Variants of a nanobody against a DUF3846 domain-containing protein

The target was a DUF3846 domain-containing protein: MKGLVFDTENRMQFKDFGEPLLDSLQKEVGGYIEVVHPKYLPEGLCMVVDDEGRLKGSAINNIASVLYGTPEHGQPIVGNAVILREGFVAGERDFVSLTEDDETGLILMLFALGISIKDESEAE

The starting nanobody, numbered sequentially like the target, was: EVQLVESGGGLVQAGGSLRLFCAASGFTFSDYFMSWLRQAPGKRREWVALINNEGRTNYADSVKDRFTISRDNAKNTVSLQMNSLKPEDTAIYFCARVNLDLLYKPGKFFDYWGQGTQVTVSS

All structures and binding effects described here were predicted by computation, and none was measured in an experiment.

The first variant, P106E in the nanobody's CDR3, ranked lower than the starting design, which remained the incumbent. Glutamate added a charge and lifted proline's restraint on the backbone, but neither design could be placed reliably on the target, so contacts offered no explanation.

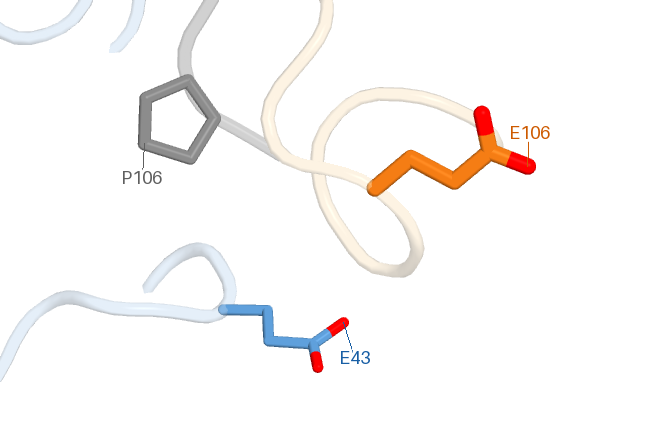
P106E is shown near target Glu43, with the old binder laid onto the new pose, the old side chain gray, the new one orange and the target's residues blue. Here and below, any dashes link polar atoms that lie close in one sampled model; the discussion ignores those that don't recur across predictions.

G107K, at the next CDR3 position, was predicted to be harmful. A long cationic side chain replaced flexible glycine and may have restricted the loop, although the binding geometry remained too uncertain to tell.

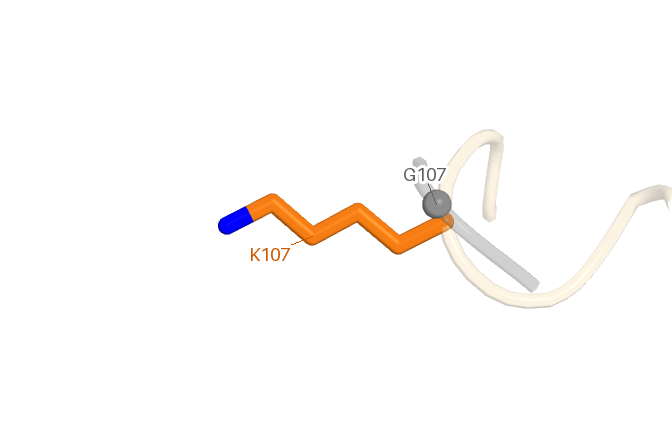
G107K is shown with the old binder laid onto the new pose and no target residue close enough to draw.

With N58H+Y104K the modelled interface improved, and this variant became the incumbent. The nanobody now had a well-defined position on the target. In CDR2, His58 lay against Ile107 and Phe111 of a target helix. In CDR3, Lys104 hydrogen-bonded to the backbone of target Lys39, touched Pro42 and Met109, and paired its own backbone with that of Glu43. Both new residues reached the target, and neither could be credited alone.

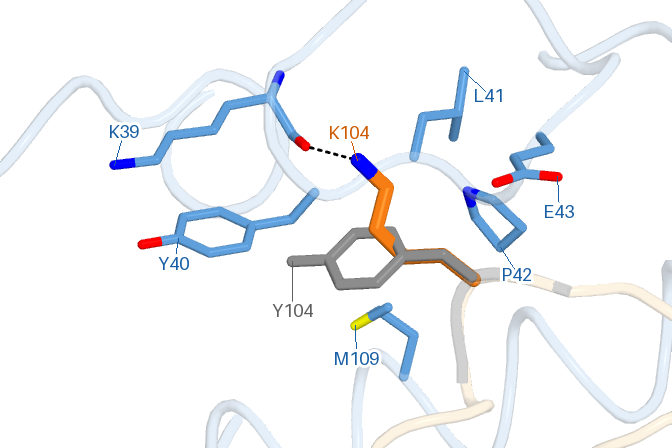
Y104K is shown with target Lys39, Tyr40, Leu41, Pro42, Glu43 and Met109.

K104R was predicted to be harmless but brought no gain, so lysine stayed. Arginine hydrogen-bonded to the backbone of target Leu41 instead of Lys39, kept the Pro42 and Glu43 contacts, and lost Met109. Either long hydrogen-bond donor apparently suited this target loop.

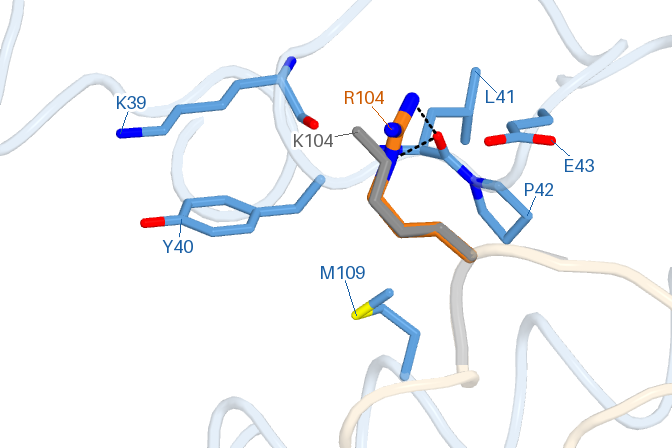
K104R is shown beside the target segment from Lys39 to Glu43, together with Met109.

R56I+L103V ranked far lower than the incumbent. Arg56 in CDR2 had hydrogen-bonded to the backbone of target Phe111, while Leu103 in CDR3 had rested on target Leu108 and Met109. The variant had no dependable pose. Isoleucine's side chain cannot donate a hydrogen bond and valine has less reach than leucine, so either mutation could have been responsible.

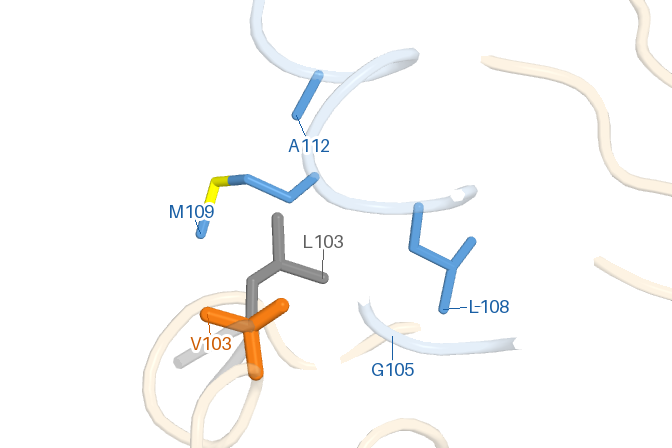
L103V is shown near target Gly105, Leu108, Met109 and Ala112, with the variant laid onto the earlier design's pose.

H58A left the ranking essentially unchanged and was not retained. Alanine still touched target Phe111 but gave up histidine's contact with Ile107, suggesting that the imidazole ring contributed little in this background.

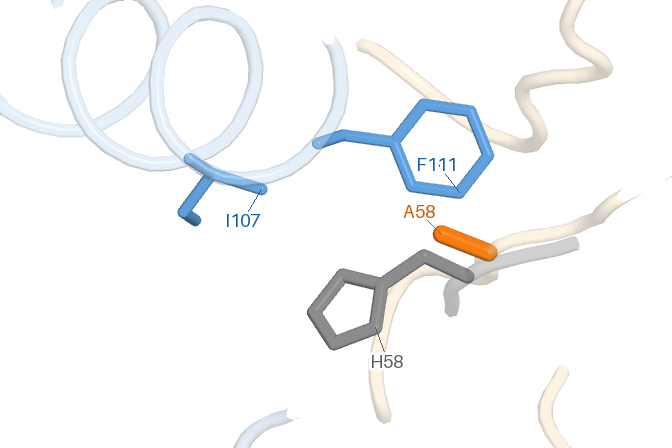
H58A is shown with target Ile107 and Phe111.

R56Q+F110T was predicted to impair binding. Glutamine shortened and neutralized the side chain that had bonded to the backbone of target Phe111. Threonine removed a CDR3 aromatic ring that had covered target Thr104 and Leu108. The nanobody's placement became uncertain, and the cost of the polar change could not be separated from that of the lost hydrophobic surface.

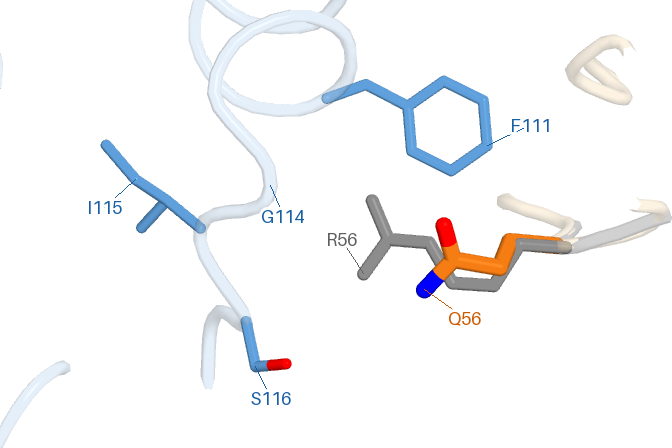
R56Q is shown near target Phe111, Gly114, Ile115 and Ser116, with the variant laid onto the earlier design's pose.

L50Y, in CDR2, was inferior by the score. Leucine had nestled against target Leu108 and Phe111, whereas the tyrosine variant found no convincing binding position. A larger, rigid ring with a polar tip probably fitted this hydrophobic patch less well.

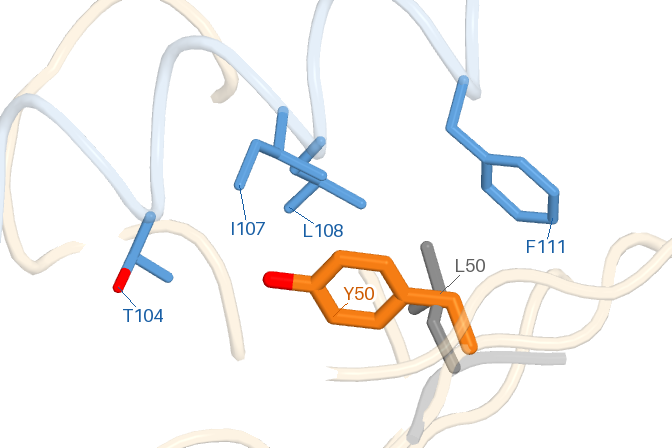
L50Y is shown with target Thr104, Ile107, Leu108 and Phe111.

N52S, also in CDR2, ranked far higher and was carried forward into a new incumbent. Asparagine had made no consistent contact with the target, but serine sat against target Phe111. The smaller side chain may have let the loop settle closer to that ring, although the new contact alone hardly explained so large a gain.

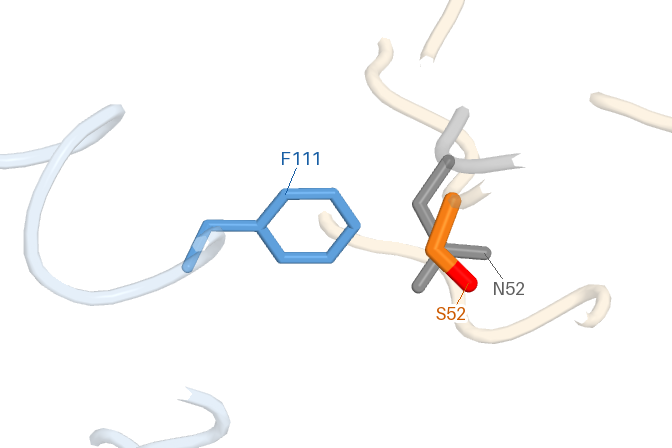
N52S is shown beside target Phe111.

With H58A+V98F the modelled interface deteriorated sharply. His58 had been touching target Phe111 and Ile117, and alanine kept only Phe111. In CDR3, Phe98 preserved valine's contact with target Leu108 and added Ala112. Elsewhere, nanobody Trp47 reached target Leu108, nanobody Leu100 reached target Ala112, and nanobody Asp61 no longer lay near the like-charged target Asp119. However, nanobody Leu103 lost target Leu108, and nanobody Lys105 lost its salt bridge to target Glu43. Because H58A had been harmless earlier, a rearrangement forced by the bulky Phe98 seemed the likelier cause, though V98F was never tested alone.

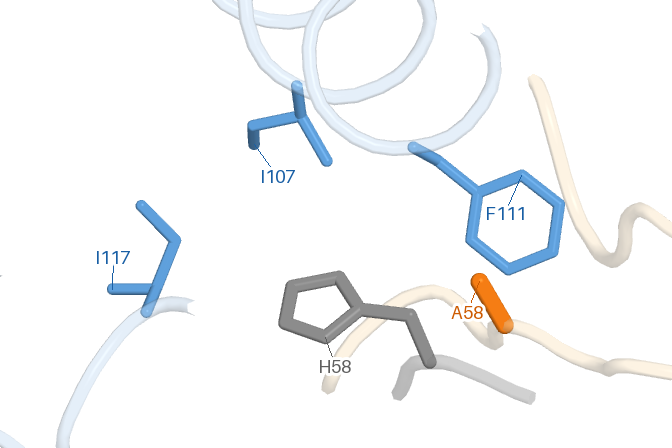
H58A is shown with target Ile107, Phe111 and Ile117.

H58N+K104F ranked lower. Asn58 retained target Phe111 but not Ile117. Phe104 spread over target Tyr40, Leu41, Pro42 and Met109 and kept the backbone pairing with Glu43, while nanobody Pro106 gained a contact with target Pro42. The hydrogen bond to target Lys39 disappeared. The extra packing may have been a poor exchange for a donor that both lysine and arginine supplied, but the mutation at position 58 could also have contributed.

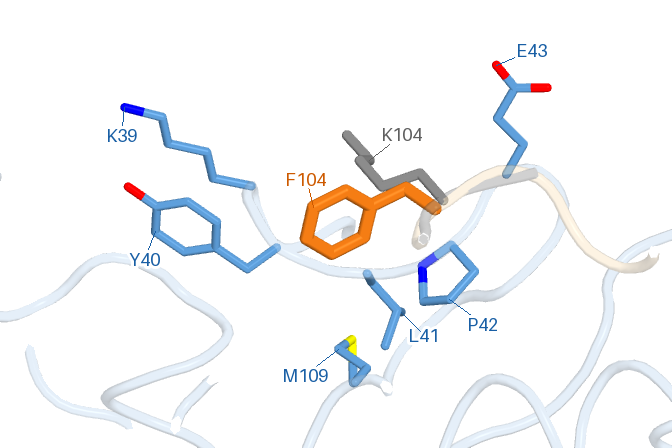
K104F is shown with target Lys39, Tyr40, Leu41, Pro42, Glu43 and Met109.

L103A was predicted to be very harmful. Leucine had spanned target Leu108 and Met109, and with only a methyl group in its place the complex was no longer well defined. This single mutation pointed to nanobody Leu103 as a hydrophobic anchor.

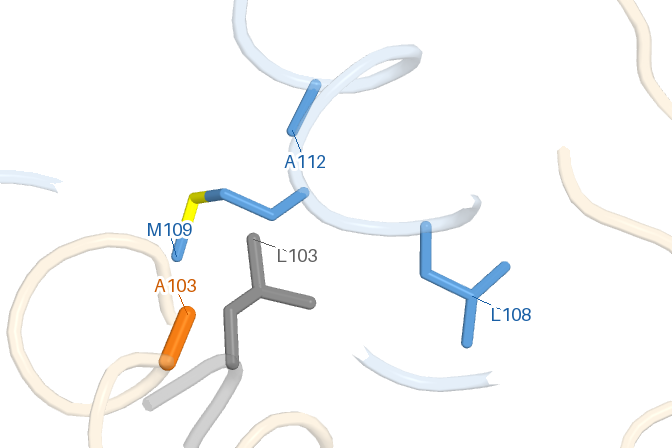
L103A is shown with target Leu108, Met109 and Ala112.

F109R, in CDR3, ranked about level with the incumbent and was not adopted. Phenylalanine had lain across target Thr104, Gly105 and Leu108. Arginine kept Gly105 and Leu108, and formed a salt bridge with target Asp101 and a hydrogen bond to its backbone. Meanwhile, nanobody Arg44 lost its own bridge to Asp101, so one arginine may simply have taken over from another.

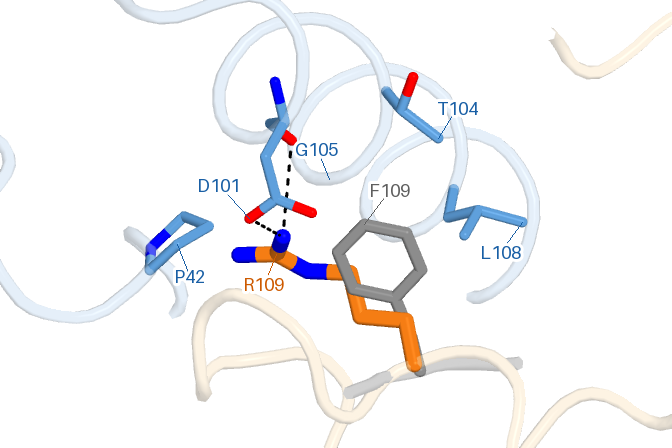
F109R is shown with target Pro42, Asp101, Thr104, Gly105 and Leu108.

L103R was far inferior by the score. Leucine's fit against target Leu108 and Met109 gave way to an unresolved binding mode. Arginine had ample length but brought a charge to a nonpolar surface. Together with L103A, this suggested that the position needed both bulk and hydrophobicity.

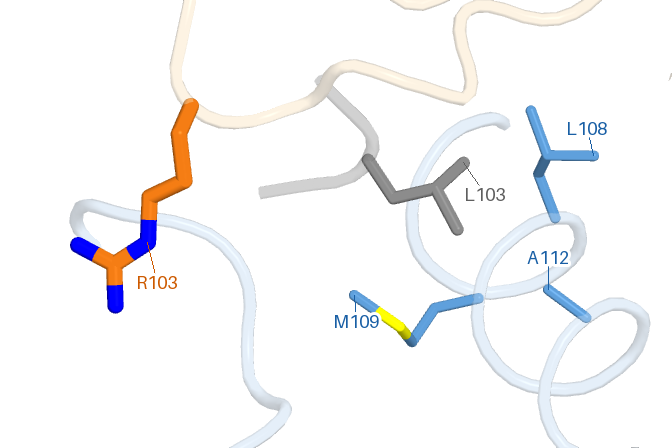
L103R is shown near target Leu108, Met109 and Ala112, with the variant laid onto the earlier design's pose.

S52V+G107Y was predicted to impair binding severely. Nanobody Ser52 had contacted target Phe111, and nanobody Gly107 had only grazed target Asp101. The variant could not be positioned with confidence. Both mutations added bulk, and crowding at either site would agree with the poorer showing of Asn52 and Lys107 earlier, but their effects were not separated.

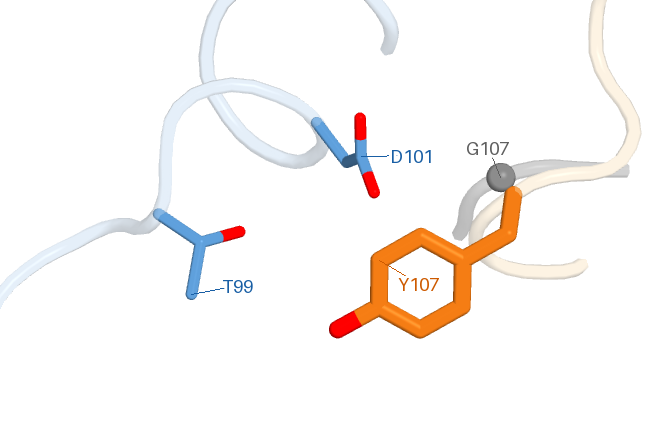
G107Y is shown with target Thr99 and Asp101.

F109E was predicted to improve binding and gave the next incumbent. Glutamate kept the contact with target Leu108 but gave up Thr104 and Gly105, while nanobody Pro106 came to rest on target Pro42 and Asp101. A shift of CDR3 may have been the benefit. The contacts did not explain why an acid should be favored, since Glu109 formed no salt bridge with the target.

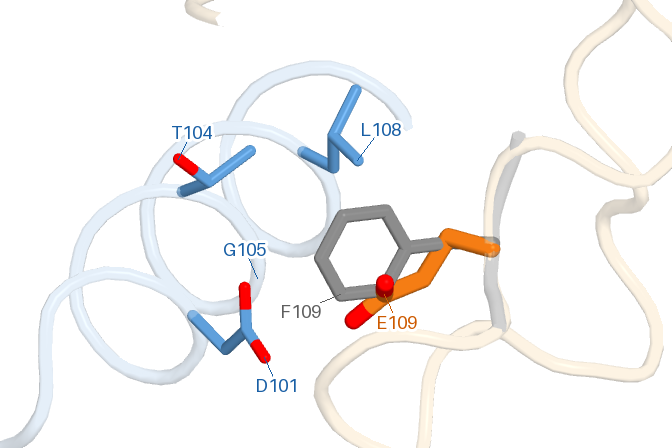
F109E is shown with target Asp101, Thr104, Gly105 and Leu108.

The best design overall carried N52S+N58H+Y104K+F109E, ranked far higher than the start and had a confidently predicted interface. Its sequence was: EVQLVESGGGLVQAGGSLRLFCAASGFTFSDYFMSWLRQAPGKRREWVALISNEGRTHYADSVKDRFTISRDNAKNTVSLQMNSLKPEDTAIYFCARVNLDLLKKPGKEFDYWGQGTQVTVSS

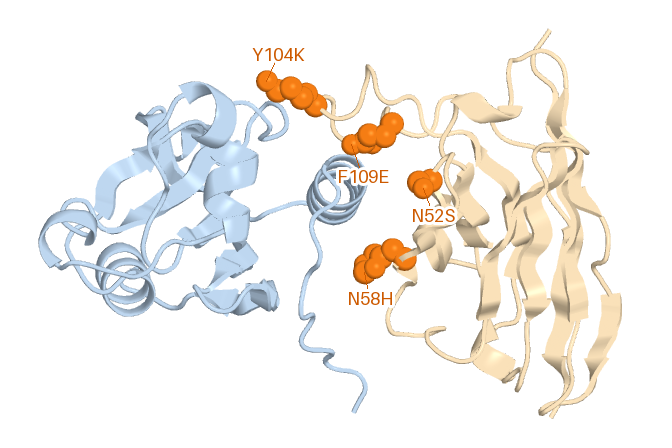
The whole final complex is shown with the target pale blue, the nanobody pale orange and the side chains that differ from the start as orange spheres.

The predictions favored a binder that covered the hydrophobic face of the target helix, especially Leu108 and Phe111. Nanobody Leu50, Val98, Leu103, Glu109 and Phe110 gathered around target Leu108, while nanobody Phe33, Leu50, Ser52, Arg56 and His58 met target Phe111. Hydrogen bonds from Arg56 and Lys104 to the target backbone flanked this core. In the framework, which was not varied, Trp47 touched target Thr104 and Ile107, and Arg44 formed salt bridges with target Glu100 and Asp101.

The clearest predicted preferences in the nanobody were for leucine at 50 and 103 and a small serine at 52. Position 104 accepted either lysine or arginine, 58 tolerated alanine when changed alone, and 109 took very different side chains, with glutamate ranking highest. The predictions argued against shrinking or charging Leu103, placing tyrosine at 50 and, on less structural evidence, replacing Pro106 or Gly107. They also favored keeping the donor at 56, the compact valine at 98 and the aromatic ring at 110, although those positions were changed only alongside others.